Substitutions in a nanobody designed against arsenate reductase

The target is arsenate reductase from unclassified Xanthomonadales, or possibly one domain of it: MRANDQPPVEMFGLEHCDTCKKARKWLATAGIAVRFSDYRQQPIAGEQLKAWGTELGWEALVNRSGTTWRNLLPQRQHPGTAAEYVLLVRENPSLLRRPILLVDGKVTLGFSHGLYEKLFA

The starting nanobody is: QVQLVESGGGLVQAGGSLRLSCAASGSTFSIIGMGWYRQAPGKERELVAAIVGPGRINYADSVKGRFTISRDNAKNTVYLQMNSLKPEDTAVYYCNFDGIPLDSGDDPVYDYWGKGTPVTVSS

Folding the sequences together gives this model.
């Protein structure tokens, strides 16, 4: 953590998501300052989503096993391009798995105590 | 179901080397983190080395310069090369993966643990 600068840690998520709250609490307890952005209120740039989809894999980034996905029109359930995934996420923010954490520009998806212990070791 | 299979532990003299490996098999999931923990008798389990995300690597101070973590993503396998072993490295070593189950509708990263492999370093 940079004690004398803006925090190097950014988190994207949804403000009322339980997992995001747990991650923020973990960071606060660890003394790590974080800038949190709610991506329903401040949508993530499409270029950024494409970069994360390429790096993490769209199957990890976009939740295709939940009710929101199942309620999509059948033809929307077979996205063939990054642009189509971006549109789906823009229309249905809950599809995006969260939190998304940036540390020194490197992305990490999800939260568990063990994961963050490894990340901030 | 995800299974972690560890190998490479055993008895070694001080100054020697061991190579631990741990492979994940089973259900479809996206691996986000890989690591090695150890627990000596009467002590708390401690992180030894980890790889998080695309390649962020962390080591405990007590093993820096002696241990090297690496991975083979095609095999979902993590390795720990342990050189210049000391009696203080004697512990049960646990493999740990963090993953997102791709066939589950919800929720967060799951942590998967191996059974542990004992390492004994004699003087």
């Amino acid at each position: 953590m940079r004690a004398n600068d803006q925090p190097p840690v950014e988190m994207f998520g949804l403000e009322h998501c339980d997992t995001c709250k747990k991650a923020r609490k973990w960071l606060a307890t660890a003394g790590i300052a974080v800038r949190f952005s709610d991506y329903r209120q401040q949508p993530i740039a499409g270029e950024q989503l494409k970069a994360w989809g390429t790096e993490l894999g769209w199957e990890a980034l976009v939740n295709r096993s939940g009710t929101t996905w199942r309620n999509l029109l059948p033809q929307r359930q077979h996205p063939g391009t990054a642009a189509e995934y971006v549109l789906l996420v823009r229309e249905n923010p809950s599809l995006l798995r969260r939190p998304i954490l940036l540390v020194d520009g490197k992305v990490t998806l999800g939260f568990s105590h063990g994961l963050y212990e490894k990340l901030f070791a | 179901q995800v299974q972690l299979v560890e190998s490479g532990g055993g008895l070694v003299q001080a100054g020697g080397s061991l190579r631990l490996s741990c492979a994940a098999s089973g259900s479809t999931f996206s691996i986000i983190g890989m690591g090695w923990y150890r627990q000596a008798p009467g002590k708390e389990r401690e992180l030894v080395a980890a790889i998080v995300g695309p390649g962020r690597i962390n080591y405990a101070d007590s093993v820096k310069g002696r241990f090297t973590i690496s991975r083979d993503n095609a095999k979902n396998t993590v390795y720990l090369q342990m050189n210049s072993l000391k009696p203080e490295d004697t512990a049960v070593y646990y493999c740990n993966f963090d993953g997102i189950p791709l066939d589950s509708g919800d929720d967060p990263v799951y942590d998967y643990w191996g059974k542990g492999t004992p390492v004994t370093v004699s003087s």

Residues are numbered sequentially along each chain, without an antibody numbering scheme. The site includes a target helix bearing L115, K118 and L119, a neighbouring strand, and stretches around E55 to S65 and R97. All substitutions are in the binder, and each round is compared with the working design, the best so far. Structures and outcomes alike come from computational prediction, and none is confirmed by experiment.

1. Two CDR3 residues change: D to Y at position 98 and D to Y at position 107. D98 forms a salt bridge with target K118 and rests against L115, while D107 only grazes target T19 and R97. The pair is predicted to weaken binding greatly and is discarded. No reliable pose emerges. Losing the charge opposite K118 is a plausible cause, though either bulky ring could contribute.

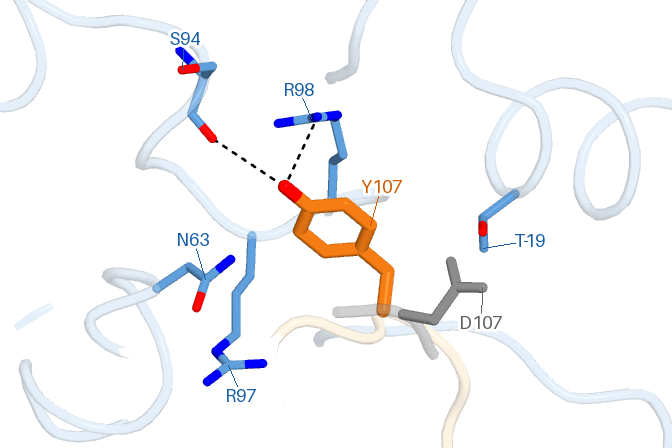
D to Y at position 107 near target T19, R97 and R98, with the old side chain gray, the new one orange and target residues blue. In every panel, a dashed line is a polar contact in that particular model; the text goes by what most predictions agree on, which may be fewer bonds.

2. CDR3 receives L to G at position 102 and D to N at position 111. L102 lies against target E59 and hydrogen-bonds to S65 through its backbone; D111 hydrogen-bonds to target S112. The variant is inferior by the score and is dropped. Glycine keeps the backbone bond but loses the E59 packing, and N111 only brushes S112, which now bonds to binder D98. Binder G105 also loses its bond to target N63, suggesting a loosened loop.

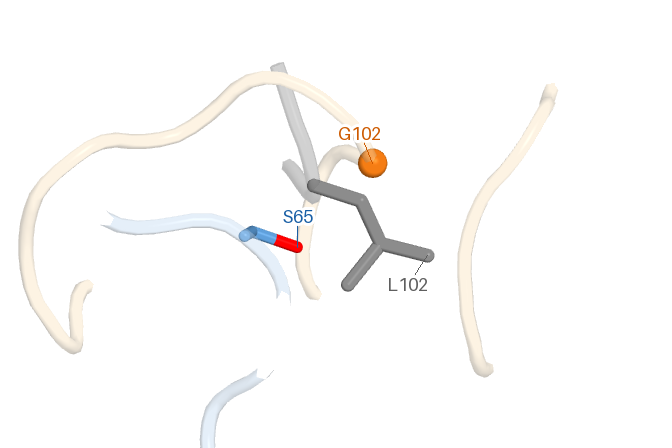
L to G at position 102 beside target S65, with the old binder laid onto the new pose.

3. This round combines G to R at position 33, in CDR1, with D to P at position 98. G33 scarcely reaches target L115, and D98 pairs with target K118. The combination is predicted to be strongly deleterious, and the starting design stays. The complex cannot be modelled with confidence. Proline removes the negative charge and constrains the backbone, while arginine may add crowding and positive charge near K118.

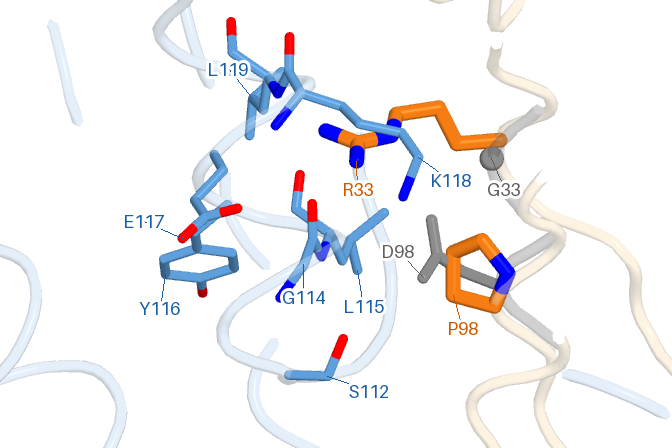
D to P at position 98 and G to R at position 33 near target L115 and K118, overlaid on the earlier pose.

4. The substitutions are P to Q at position 54, in CDR2, and G to L at position 99, in CDR3. P54 rests on target E55, and G99 has no stable target contact. Together they are predicted to strengthen binding, and both enter the working design. Q54 keeps the packing and adds a hydrogen bond to E55, as suits an amide facing a carboxylate. L99 still makes no lasting contact, so glutamine is the likelier contributor, although it is not tested alone.

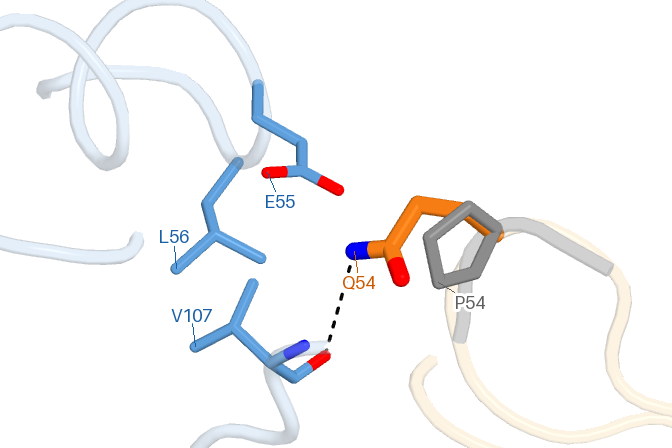
P to Q at position 54 with target E55, L56 and V107.

5. Next come G to H at position 35, in CDR1, and S to E at position 104, in CDR3. G35 is marginally in contact with target K118, and S104 with target N63, S65 and R97. The result is far inferior by the score, and neither is kept. No dependable pose is found. Both side chains grow and may not fit, but the old contacts are too faint to explain the result.

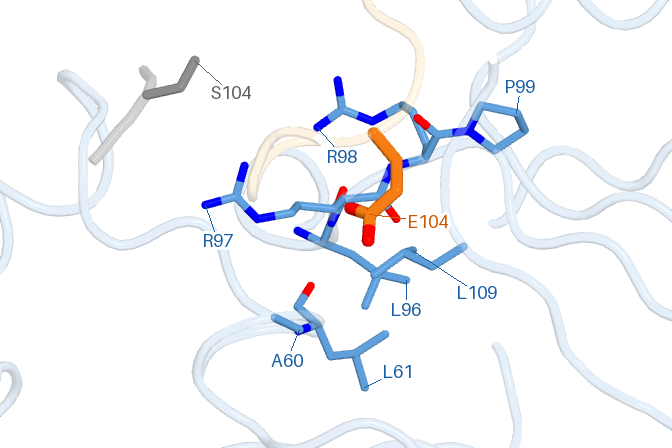
S to E at position 104 near target L96, R97 and R98, overlaid on the earlier pose.

6. CDR1 takes I to K at position 32, and CDR3 takes D to Y at position 103. I32 makes a hydrophobic contact with target L115, whereas D103 hardly meets target S65. Binding is predicted to weaken sharply, so the working design stands. The model gives no trustworthy placement. A charged lysine is probably a poor partner for leucine, though the tyrosine may share responsibility.

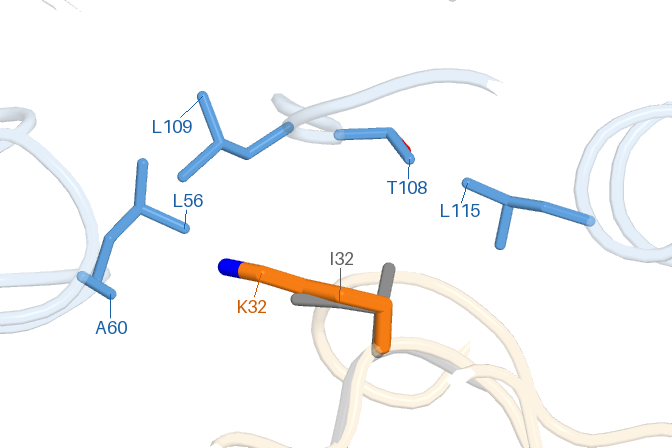
I to K at position 32 near target L109 and L115, overlaid on the earlier pose.

7. This round pairs A to G at position 50, in CDR2, with G to H at position 105, in CDR3. A50 sits against target K118, and the G105 backbone hydrogen-bonds to target N63. The pair is predicted to be highly deleterious and is set aside. With the pose uncertain, one can only suggest that glycine removes support from K118, or that histidine disturbs the loop's approach to N63.

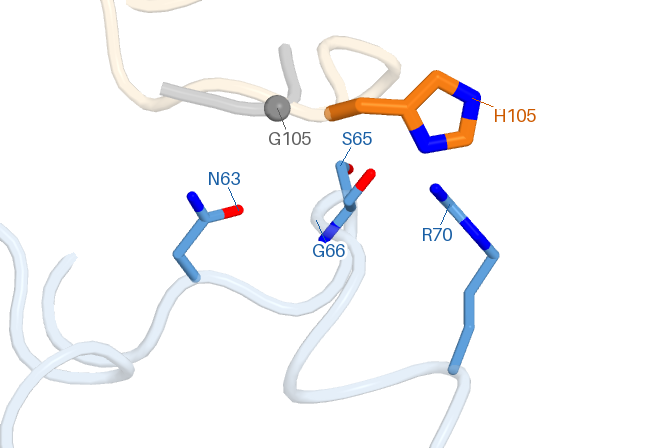
G to H at position 105 near target N63, S65 and G66, overlaid on the earlier pose.

8. CDR1 receives S to I at position 30, G to A at position 33 and M to Y at position 34. The old residues lightly touch target A60, L115 and K118, respectively. The variant is superior by the score and becomes the working design. I30 now packs against A60, while A33 and Y34 remain peripheral, and target S112 exchanges binder D111 for D98 as its hydrogen-bond partner. The added hydrophobic contact is a reasonable explanation, but no substitution is isolated.

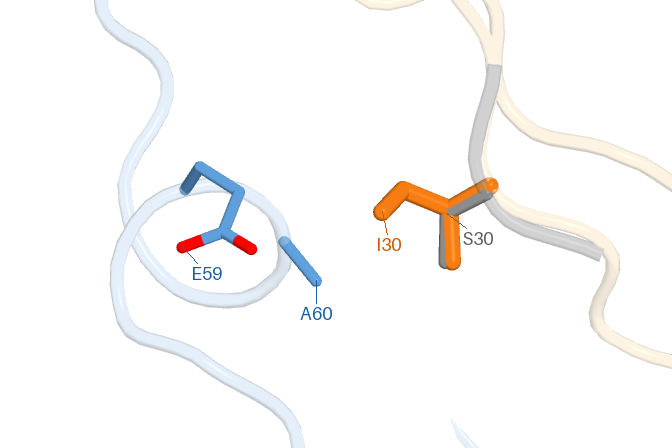
S to I at position 30 beside target E59 and A60.

9. The changes are R to Q at position 56, in CDR2, D to F at position 98 and G to A at position 105. R56 forms a salt bridge with target D104 and bonds to the L119 backbone. D98 engages target S112, L115 and K118, and G105 bonds to target N63. The set is predicted to weaken binding severely and is rejected. No credible pose remains, perhaps because both charged residues lose their ability to form salt bridges.

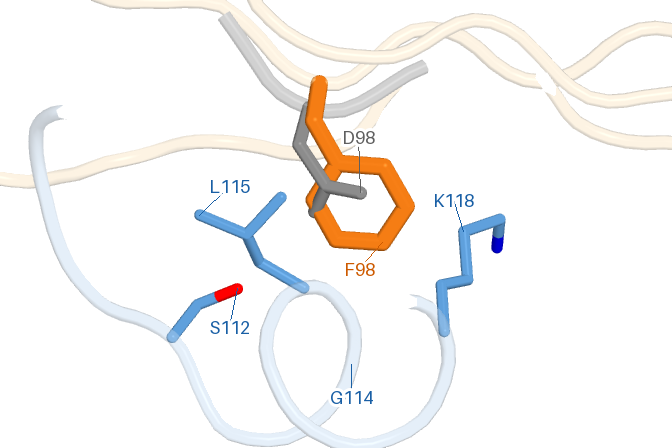
D to F at position 98 with target S112, L115 and K118.

10. CDR3 receives N to E at position 96, D to R at position 98 and D to S at position 107. N96 hydrogen-bonds to target K118, D98 pairs with that lysine, and D107 forms a salt bridge with target R98. The variant is predicted to be deleterious and is not retained. E96 gains a salt bridge to K118, but the new arginine puts a like charge beside it, and S107 makes only backbone bonds, with target R98 and F111. The pose shifts, parting binder I32 from target L115. The glutamate probably compensates only partly for the lost aspartates.

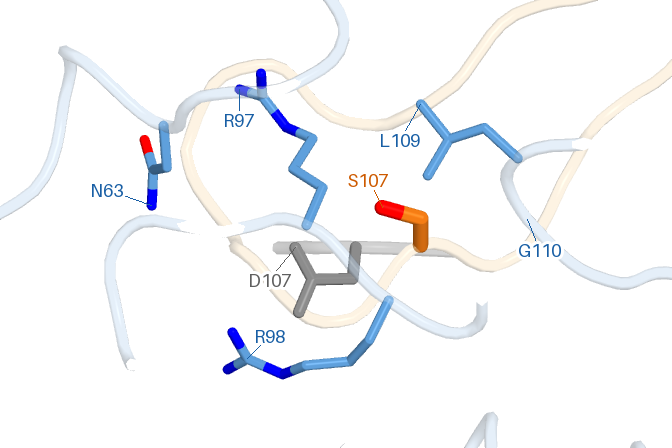
D to S at position 107 with target N63, R97 and R98.

11. Here the substitutions are Y to E at position 34 and L to W at position 102. Y34 skims target K118, while L102 contacts target E59 and S65. Binding is predicted to weaken, leaving the working design unchanged. E34 forms no salt bridge with K118. W102 loses both the E59 packing and the S65 bond, and binder I100 leaves target L109. Taken with round 2, this suggests that leucine fits better than a much smaller or larger residue, though each test includes another change.

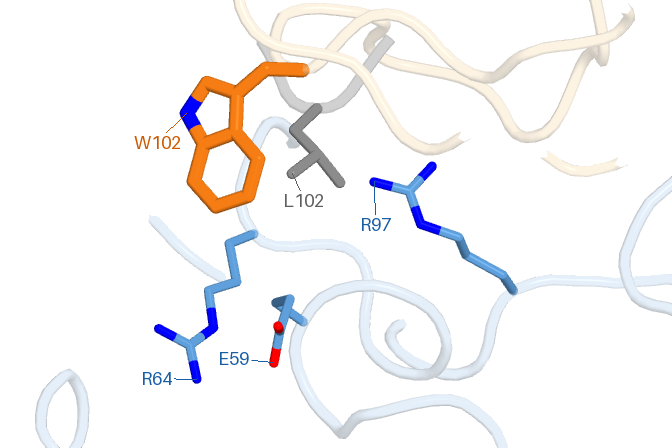
L to W at position 102 near target E59, R64 and R97.

12. CDR3 takes S to Y at position 104 and V to S at position 109. S104 grazes target N63, S65 and R97. V109 lies across target G110, F111, S112 and L115, sharing a backbone hydrogen bond with F111. The variant is inferior by the score and is abandoned. S109 bonds to the F111 backbone but loses the packing, and Y104 just reaches S65. Binder D106 gains a bond to target N63, yet L102 and G105 lose their backbone bonds. Valine's nonpolar bulk may help seat the loop.

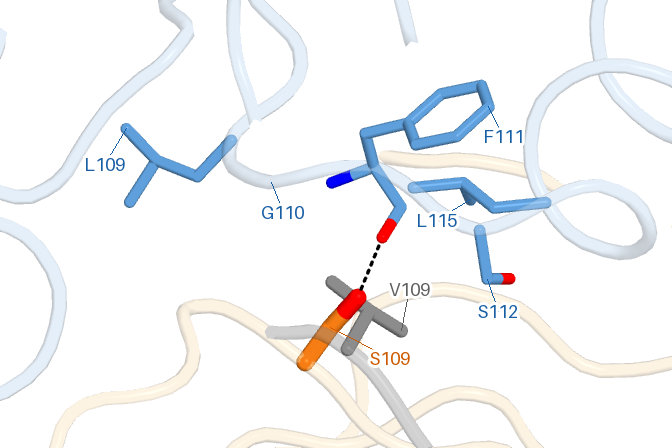
V to S at position 109 with target G110, F111, S112 and L115.

13. This round makes V to T at position 52, in CDR2, and P to Y at position 108, in CDR3. V52 packs against target K118 and L119; P108 has faint contact with target T19 and F111. The pair is predicted to be beneficial and is carried forward. T52 merely brushes L119, and Y108 brushes T19. Binder Y37 moves its hydrogen bond from target E117 to K118, and binder Q54 and R56 gain packing on target V107 and V103, while D98 loses its bonds to target S112 and L115. The benefit may be indirect, since the new residues' own contacts do not explain it.

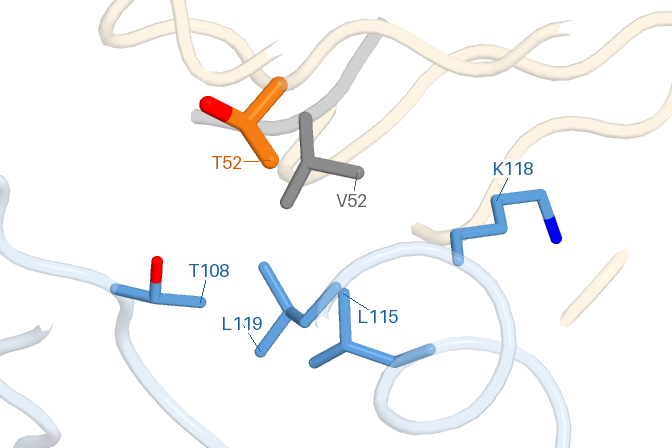
V to T at position 52 with target L115, K118 and L119.

14. CDR3 receives I to D at position 100 and G to Y at position 105. I100 rests against target R97, and G105 bonds to target N63. The variant is far inferior by the score and is discarded. Its placement is unresolved. Aspartate might in principle pair with arginine, but it gives up isoleucine's packing surface, and tyrosine may obstruct the loop at N63.

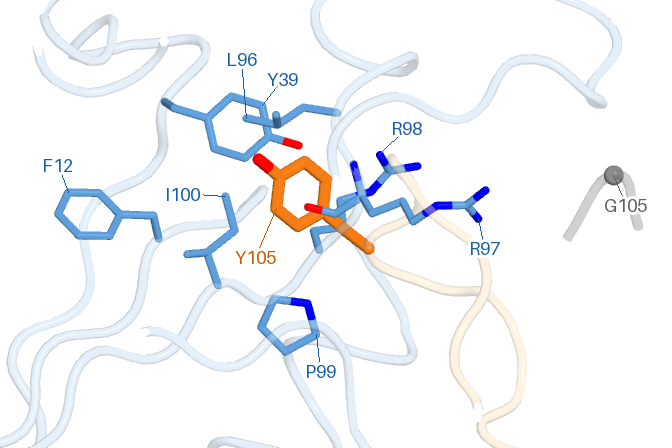
G to Y at position 105 near target L96, R97 and R98, overlaid on the earlier pose.

15. The substitutions are A to E at position 33 and G to T at position 105. A33 lightly touches target L115 and K118, and G105 bonds to target N63. The pair is predicted to weaken binding greatly and is not adopted. The pose shifts: T105 packs on target S65 without the N63 bond, and E33 grazes target K106. Binder I32 loses target L115, and binder A50 loses target K118. Either larger side chain could be displacing the nanobody.

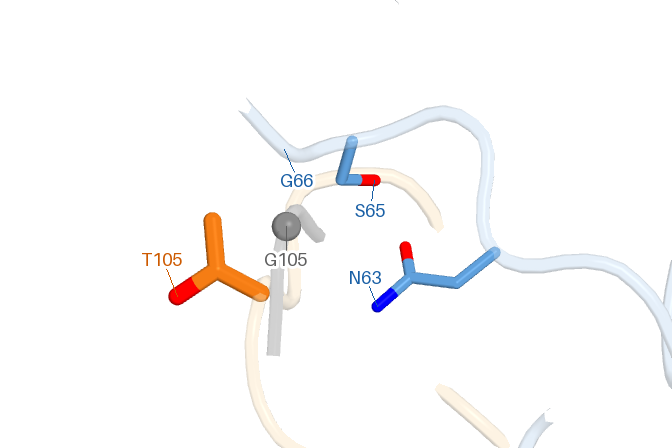
G to T at position 105 with target N63, S65 and G66.

The best design combines the substitutions of rounds 4, 8 and 13. It has a confidently modelled interface and is predicted to bind far more strongly than the start: QVQLVESGGGLVQAGGSLRLSCAASGSTFIIIAYGWYRQAPGKERELVAAITGQGRINYADSVKGRFTISRDNAKNTVYLQMNSLKPEDTAVYYCNFDLIPLDSGDDYVYDYWGKGTPVTVSS

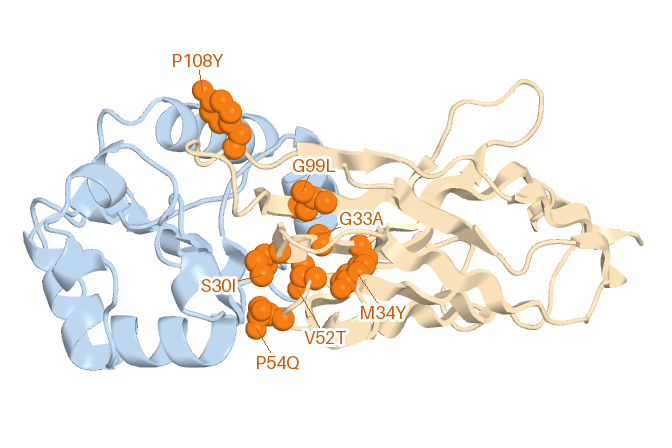
The final complex, with the target pale blue, the binder pale orange and side chains that differ from the start as orange spheres.

The predictions favor a binder that surrounds target K118, with an aspartate at position 98 for its charge, N96 and framework Y37 for hydrogen bonds, and L47 and A50 along its side chain. Binder R56 and N58 bond to the backbone at the end of that helix, and R56 and D107 pair with target D104 and R97/R98, respectively. Aliphatic side chains are favored at binder positions 30, 32, 100, 102 and 109, against target A60, L115, R97, E59 and the G110 to S112 stretch. Glutamine suits position 54, beside target E55.

The predictions disfavor replacing binder D98, placing charged residues at positions 32 or 33, and trading aliphatic contacts for polar ones in CDR3. They also favor keeping glycine at position 105, by target N63, since every variant that replaces it, even with alanine, is far inferior by the score. Because substitutions always come in groups, these preferences remain inferences about individual positions.